The target was the competence protein ComFB from Ferrimonas: MIADIRNYYEILLDQEVQDRQLHQAYSKEQLADLYCLTLNQLPCRYFRHQVDLSAYASTDELIAMQKNVEQAIERAQGYIEKHPRTD

The starting binder was a nanobody (VHH): QVQLVESGGGLVQPGGSLRLSCAASGRGVSEFSSMKMAWFRQAPGQGLEAVATITGVGGGTYYADSVKGRFTISRDNSKNTLYLQMNSLRAEDTAVYYCAAKQLGYATFGYWGQGTLVTVSS

Folding the sequences together gives this model.
């Protein structure tokens, strides 16, 4: 398997989790659920770590990816809050 | 290249309201509508606290628990201006408030204003 390939949607999700301070709102297990639920709604956008996607992606593509992440994380948060863990 | 200037700080009584503005200018301000913007604050002797964040793309807003329900972040892209409406002010809200921006695709806030002082005191 080729090393040093990254999905840009994972990077965007990390930034949203940080900017929304979700580590304070959710347990470790809820955050793992959030990541899975969010990323499974998103297409993949792979790049090599040595090349910044912003150097090759158009502004319109970056805007679309950011919007997609925001919508996906909000749907995932809604699901987690409707289905609280009982353990 | 983007310059941020805060205004609207001052002295206000507890329970009062205040509106902060942050005007963006300079080279690169044409990208204002795509920038994530935020208000941070620093109380005397304390570290920097993220108060509220607004995206340029989806328009989503996020608030620290300490201000949720009392503060409202908004932006006017036609005026390249960010706002923070602060209601039901309390003494604990006393701080220097900073406007910050990050460009689309960047992980950190690279543009900062010099801050405006808000004092809540009877």
């Amino acid at each position: 398997m080729i090393a040093d390939i990254r999905n840009y949607y994972e990077i965007l999700l990390d930034q949203e989790v940080q900017d929304r301070q979700l580590h304070q709102a959710y347990s470790k297990e809820q955050l793992a659920d959030l990541y899975c639920l969010t990323l499974n709604q998103l297409p993949c956008r792979y790049f090599r770590h040595q090349v910044d996607l912003s150097a090759y992606a158009s502004t319109d593509e970056l805007i679309a990816m950011q919007k997609n992440v925001e919508q996906a994380i909000e749907r995932a948060q809604g699901y987690i809050e409707k289905h609280p863990r009982t353990d | 290249q983007v310059q941020l200037v805060e205004s609207g700080g001052g002295l206000v009584q507890p329970g009062g309201s205040l509106r902060l503005s942050c005007a963006a200018s300079g080279r690169g301000v044409s990208e204002f509508s795509s920038m994530k913007m935020a208000w941070f604050r620093q109380a005397p002797g304390q570290g920097l606290e993220a108060v509220a964040t607004i995206t340029g793309v989806g328009g989503g807003t996020y608030y620290a628990d300490s201000v949720k329900g009392r503060f409202t972040i908004s932006r006017d892209n036609s005026k390249n201006t960010l706002y923070l409406q602060m209601n039901s002010l309390r003494a604990e809200d006393t701080a220097v408030y900073y406007c910050a921006a990050k460009q689309l695709g960047y992980a950190t806030f690279g543009y900062w204003g010099q801050g405006t002082l808000v004092t809540v005191s009877s």

The site lay mostly on two helical stretches of ComFB. One included Tyr8, Gln15, Glu16, Asp19 and Arg20, with Gln21 in the adjoining loop. The other ran from Thr59 through the hydrophobic Leu62 and Ile63 to the polar Gln66, Lys67, Glu70, Gln71 and Glu74. Residues are numbered sequentially along each chain, not by an antibody scheme, and all substitutions were in the nanobody's binding loops, CDR1, CDR2 and CDR3. The structures and binding effects described here were predicted by computer, not measured at the bench.

Each variant was compared with the parent sequence, meaning the highest-ranked design up to that point. The starting nanobody could not be placed on the target with confidence.

Changing glycine 60 to arginine in CDR2 lowered computed binding. The substitution put a long, positively charged side chain where there had been none, but neither design had a reliable pose, so no contact could account for the loss.

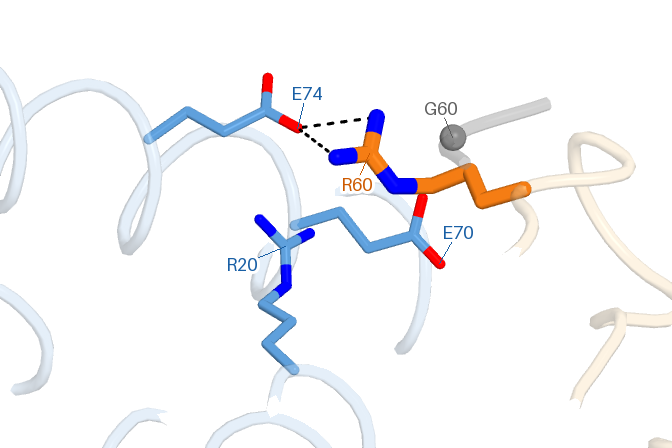
Glycine 60 to arginine, with the old residue in gray, the new side chain in orange and target Arg20, Glu70 and Glu74 in blue. In every panel, a dashed line is a polar contact in that particular model; the text counts only contacts that most of the models share.

In CDR1, lysine 36 to tyrosine ranked lower than the parent sequence. The binding mode remained uncertain. Giving up a positive charge may have been unfavorable against a site rich in acidic residues, although this is an inference from chemistry alone.

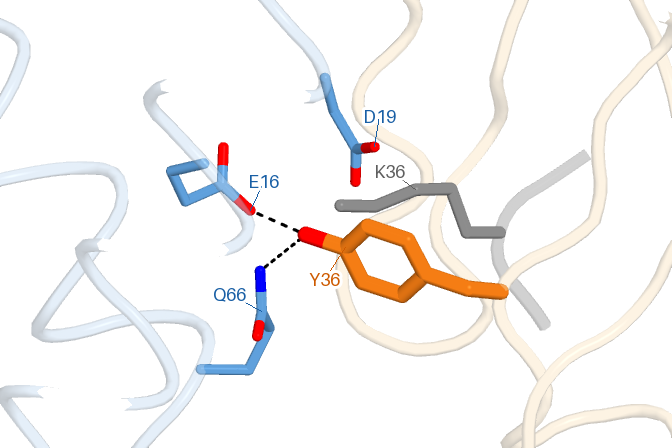
Lysine 36 to tyrosine, shown with target Glu16, Asp19 and Gln66.

Glycine 105 to valine, in CDR3, left computed binding about the same. The small branched side chain did not settle the nanobody into a defined position, and glycine was retained.

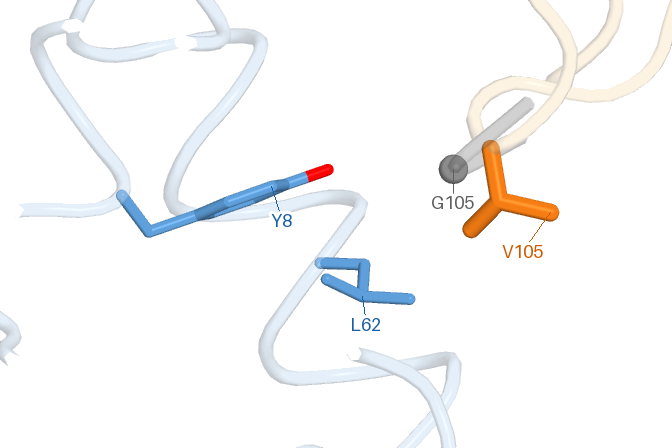
Glycine 105 to valine, shown with target Tyr8 and Leu62.

The substitution of threonine 55 to arginine in CDR2 gave a predicted loss, again without a dependable pose. As at position 60, simply adding a positive charge was not enough to suit the acidic parts of the site.

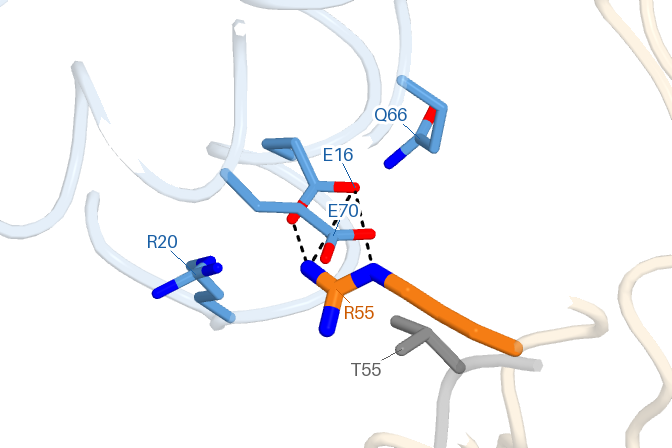
Threonine 55 to arginine, with target Glu16, Arg20, Gln66 and Glu70.

With leucine 104 to phenylalanine in CDR3, computed binding went down. The side chain stayed hydrophobic but became larger and aromatic. The model was too uncertain to show how the ring met the target.

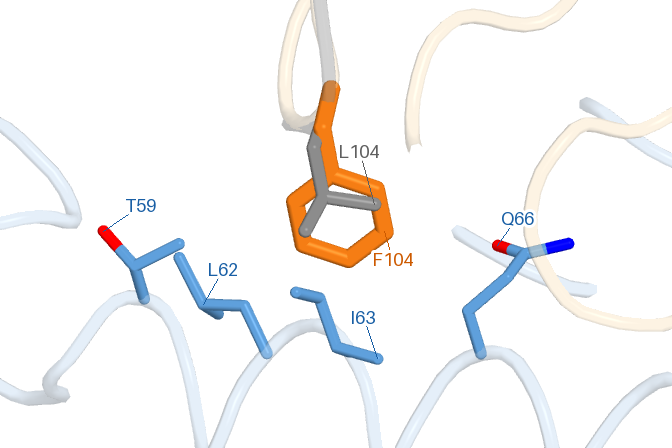
Leucine 104 to phenylalanine, with target Thr59, Leu62, Ile63 and Gln66.

With leucine 104 to isoleucine, computed binding went up. The nanobody now took a defined position, with its Ile104 against target Leu62, Ile63 and Gln66. Isoleucine has the same atoms as leucine but branches closer to the backbone, so the advantage probably lay in how its shape fitted this largely hydrophobic patch. This variant became the parent sequence.

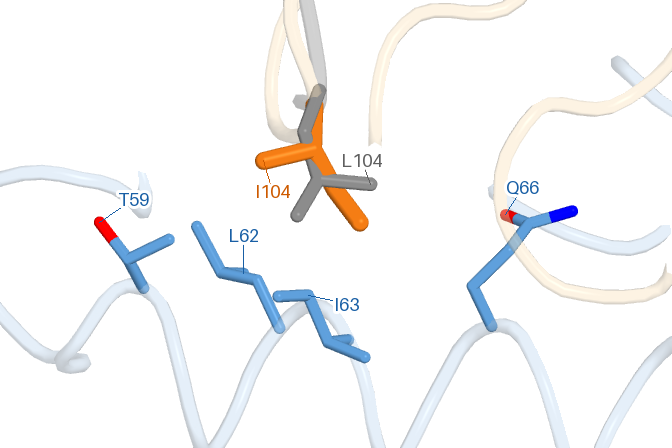
Leucine 104 to isoleucine, with target Thr59, Leu62, Ile63 and Gln66.

Phenylalanine 109 to lysine, also in CDR3, ranked lower. The phenylalanine had only grazed target Asp19. Lysine could in principle have paired with that carboxylate, yet the pose became uncertain. So faint a contact did not explain the loss; the ring may instead have supported the nanobody's own loop.

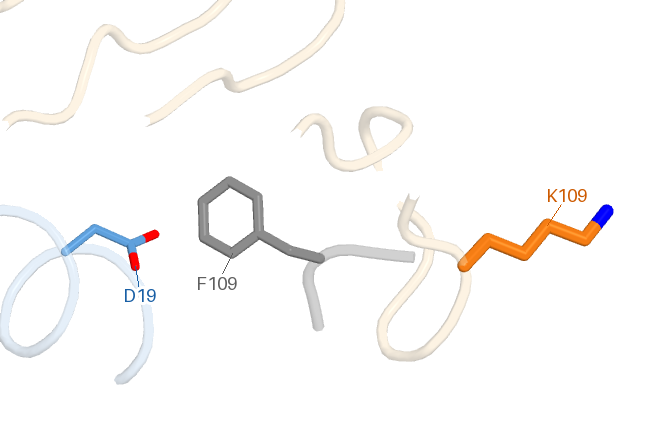
Phenylalanine 109 to lysine, laid onto the earlier design's pose, with target Asp19.

Changing glycine 105 to leucine produced a predicted loss. Glycine had lain just within reach of target Tyr8, Asp52 and Leu62, and with leucine the nanobody could no longer be placed reliably. Valine had been neutral before any pose was defined, so the cost may have reflected leucine's greater size or limited room once the neighboring Ile104 was seated.

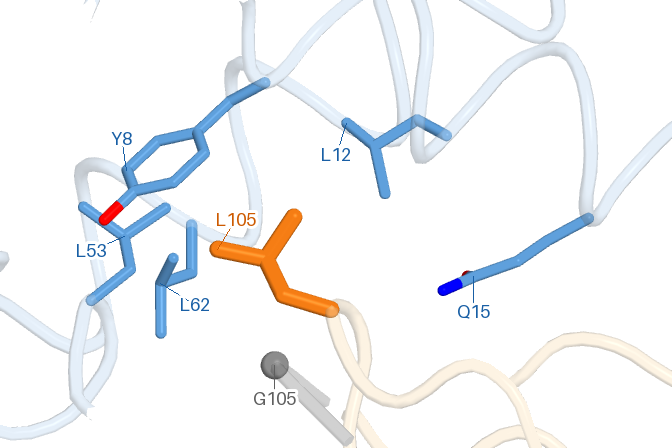
Glycine 105 to leucine, with target Tyr8, Leu12, Gln15, Leu53 and Leu62.

Changing threonine 55 to serine produced a large predicted gain. Threonine had both hydrogen-bonded to target Glu70 and rested against it, whereas serine kept only the hydrogen bond. The contacts alone did not explain an effect of this size. Removing the methyl group may have relieved crowding while preserving the useful hydroxyl, which would also fit the loss with the bulky arginine. Ser55 joined Ile104 in the parent sequence.

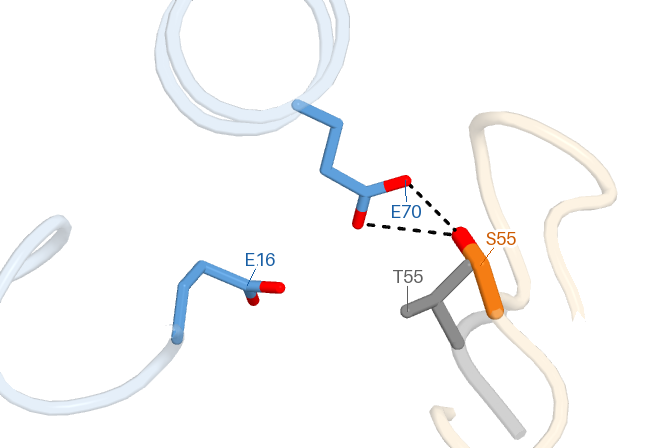
Threonine 55 to serine, with target Glu16 and Glu70.

A variant combining glycine 58 to histidine and glycine 60 to serine, both in CDR2, ranked higher. Gly58 had only brushed target Glu70, and Gly60 had made no consistent contact. His58 now lay against target Glu70 and Gln71, and both His58 and Ser60 hydrogen-bonded to target Glu74. Imidazole and hydroxyl groups can each donate a hydrogen bond to a carboxylate, which plausibly explained the gain, though their shares could not be separated. Both substitutions were carried forward.

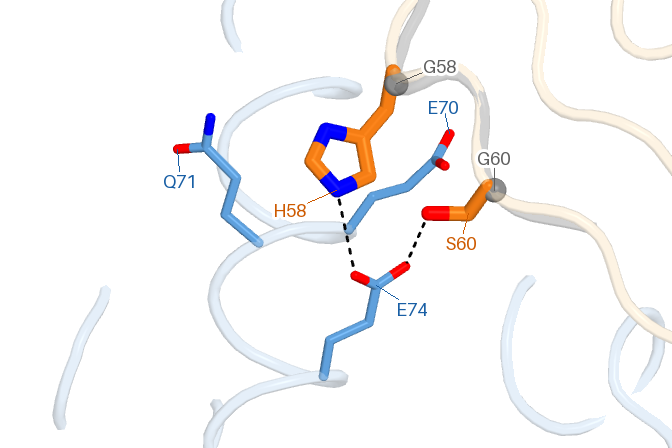
Glycine 58 to histidine and glycine 60 to serine, with target Glu70, Gln71 and Glu74.

Serine 60 to threonine together with glycine 105 to leucine sent computed binding sharply down. In the parent sequence, Ser60 had bonded to target Glu74, and Gly105 had lightly touched target Tyr8 and Leu62. The variant had no trustworthy pose. Leucine at 105 had already been unfavorable alone, making it a likely contributor, but the effect of the extra methyl group at 60 remained unknown.

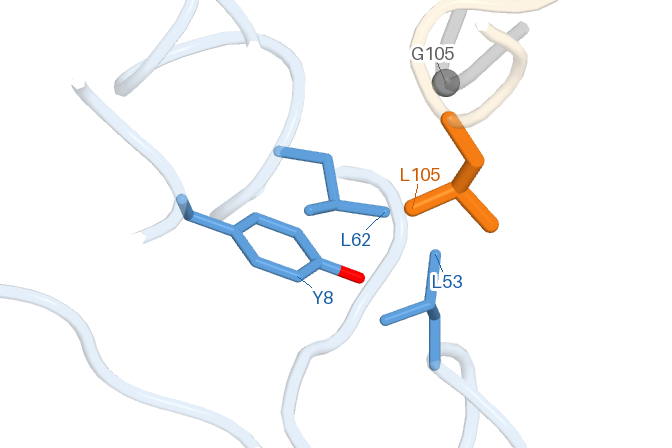
Glycine 105 to leucine, with target Tyr8, Leu53 and Leu62.

Pairing serine 55 to arginine with tyrosine 62 to phenylalanine, both in CDR2, gave a variant that ranked far lower. Ser55 had hydrogen-bonded to target Glu70, while the nanobody's Tyr62 had leaned on target Arg20 and hydrogen-bonded to target Arg20 and Glu74. No clear binding mode survived. Arginine may have been too large, in keeping with its earlier result, and phenylalanine lacks tyrosine's hydrogen-bonding hydroxyl. Either or both could have been responsible.

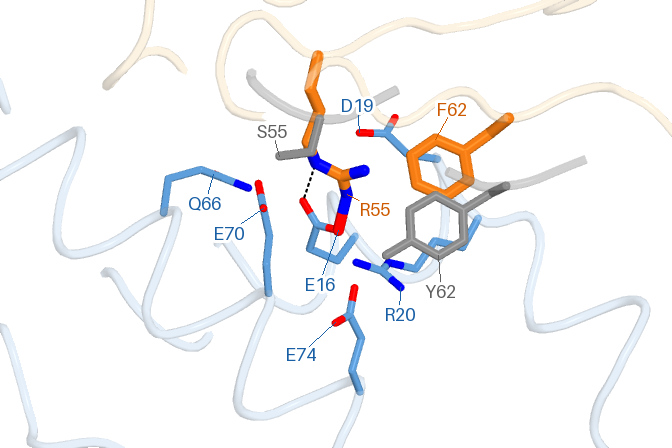
Serine 55 to arginine and tyrosine 62 to phenylalanine, with target Glu16, Asp19, Arg20, Gln66, Glu70 and Glu74.

Valine 57 to glutamine in CDR2, made with lysine 102 to tyrosine in CDR3, brought a large predicted loss. Val57 had nestled against target Ile63, Gln66 and Lys67, and Lys102 had formed a salt bridge with target Asp19. The variant could not be positioned with confidence. One substitution made a compact nonpolar side chain longer and polar, and the other removed the charge needed for the salt bridge, so both were plausible causes.

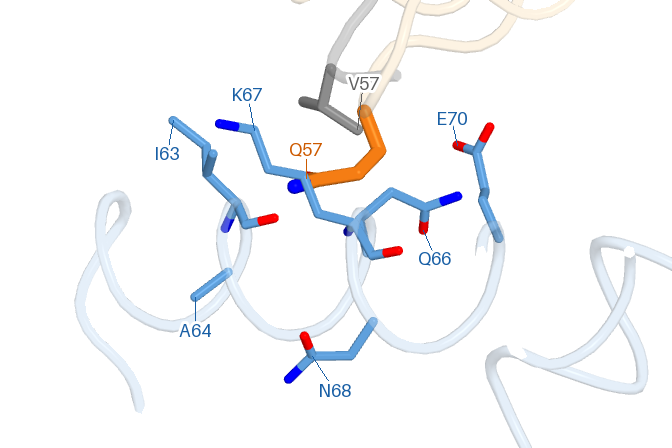
Valine 57 to glutamine, laid onto the earlier design's pose, with target Ile63, Ala64, Gln66, Lys67, Asn68 and Glu70.

The single CDR2 substitution of threonine 53 to arginine ranked far lower. Threonine had scarcely reached target Asp19, whereas arginine packed against it, formed a salt bridge with it and hydrogen-bonded to its backbone. These added contacts did not explain the result. The nanobody's Lys36 and Lys102 already paired with that aspartate in the parent sequence, so another large cation may have brought crowding and charge repulsion.

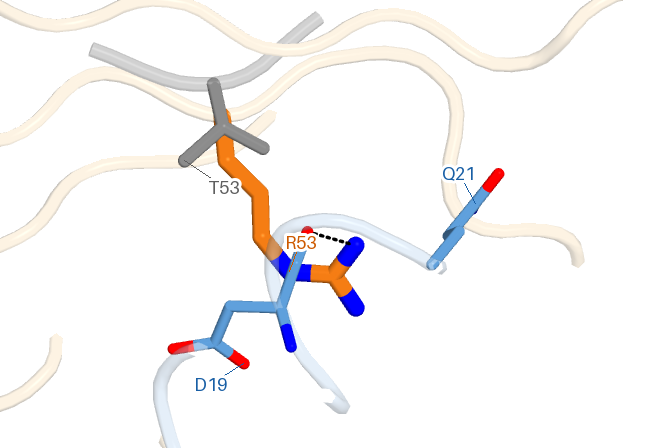
Threonine 53 to arginine, with target Asp19 and Gln21.

When threonine 53 to serine was combined with phenylalanine 109 to tyrosine, computed binding went down. Both positions remained in marginal contact with target Asp19, and the differences appeared elsewhere. The nanobody's Tyr62 gave up its hydrogen bonds to target Arg20 and Glu74 for packing and a hydrogen bond with target Gln21, while its Lys36 stopped packing against target Asp19. The loss may therefore have been indirect, and it could not be assigned to either substitution.

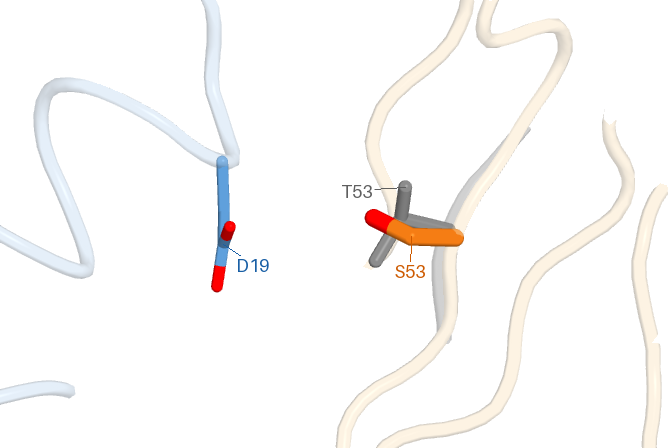
Threonine 53 to serine, with target Asp19.

Serine 60 to tyrosine led to a predicted loss. The ring lay against target Glu70 and Glu74, but serine's hydrogen bond to the latter was gone. The nanobody's His58 also lost its bond to target Glu74, and now touched target Lys67 and bonded to its backbone. Together with the earlier arginine variant, this suggested that position 60 suited a small side chain, and that added packing did not make up for the lost bonds to the carboxylate.

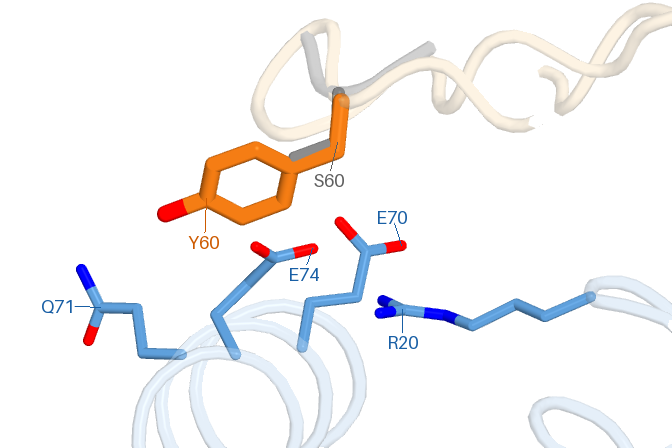
Serine 60 to tyrosine, with target Arg20, Glu70, Gln71 and Glu74.

A variant carrying lysine 36 to arginine and isoleucine 104 to leucine ranked far lower. Arg36 kept lysine's salt bridges to target Glu16 and Asp19 and added one to target Glu70, and Leu104 touched the same residues as isoleucine. Elsewhere in the nanobody, Ser60 gained a hydrogen bond to target Glu70, but Ser34 lost its packing against target Ile63, and Tyr62 met target Gln21 while losing its bonds to target Arg20 and Glu74. The return to leucine undid an earlier predicted gain and probably contributed, although arginine was never tested alone at 36.

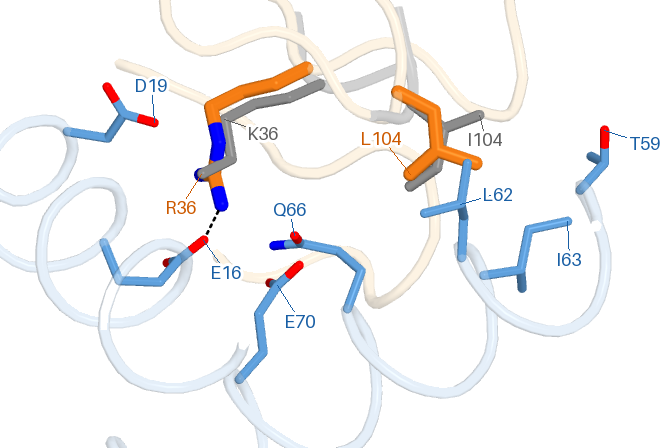
Lysine 36 to arginine and isoleucine 104 to leucine, with target Glu16, Asp19, Thr59, Leu62, Ile63, Gln66 and Glu70.

With valine 57 to leucine in CDR2 and alanine 107 to threonine in CDR3, computed binding fell steeply. Leu57 still met target Gln66 and Lys67 but lost valine's contact with target Ile63. Thr107 rested on target Gln15, which alanine had only skimmed. The backbone of the nanobody's Ala50 gained a hydrogen bond to target Gln21, while Ser34 lost its packing against target Ile63 and His58 its bond to target Glu74. A shift along the target helix could explain the loss, but neither substitution was isolated.

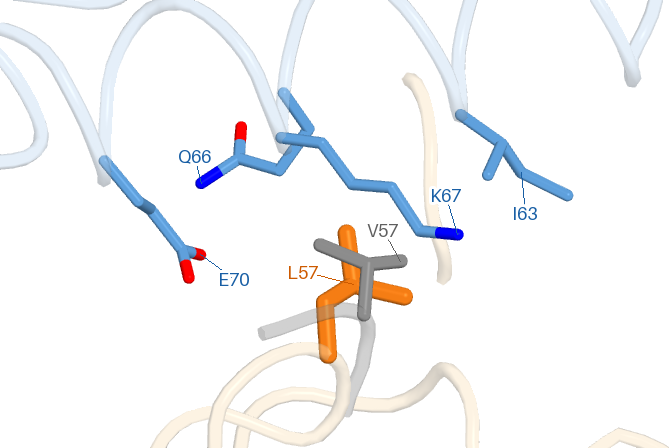
Valine 57 to leucine, with target Ile63, Gln66, Lys67 and Glu70.

The best design overall carried threonine 55 to serine, glycine 58 to histidine, glycine 60 to serine and leucine 104 to isoleucine. It ranked far higher than the start, and its interface was predicted with moderate confidence.

Its sequence was: QVQLVESGGGLVQPGGSLRLSCAASGRGVSEFSSMKMAWFRQAPGQGLEAVATISGVHGSTYYADSVKGRFTISRDNSKNTLYLQMNSLRAEDTAVYYCAAKQIGYATFGYWGQGTLVTVSS

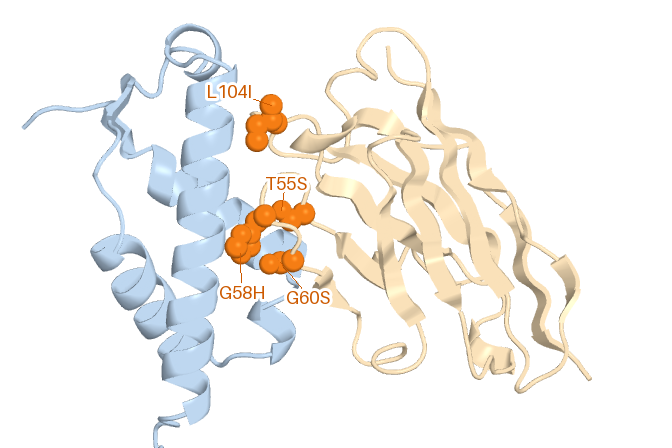
The whole final complex, with the target in pale blue, the nanobody in pale orange and the side chains that differ from the start as orange spheres.

Against ComFB, the predictions favored compact, branched hydrophobic side chains around target Ile63: isoleucine at binder position 104, which also reached target Leu62 and Gln66, and valine at 57, with the binder's Ser34 packing alongside. Toward target Glu70 and Glu74, they favored hydrogen-bond donors in CDR2, namely small serines at 55 and 60, histidine at 58, and a tyrosine at 62 that linked target Glu74 and Arg20. The acidic patch on the other helix was met by the binder's lysines, with Lys36 pairing with target Glu16 and Asp19, and Lys102 with target Asp19. Support for binder positions 57, 58, 62 and 102 came from contacts and paired substitutions, and was therefore less direct.

The predictions disfavored arginine at binder positions 53, 55 and 60, tyrosine at 36 and 60, leucine or phenylalanine at 104, leucine at 105 and lysine at 109. Added bulk or extra salt bridges were no assurance of a predicted gain, and variants that made new contacts while giving up those to target Ile63 or hydrogen bonds to target Glu74 consistently ranked lower.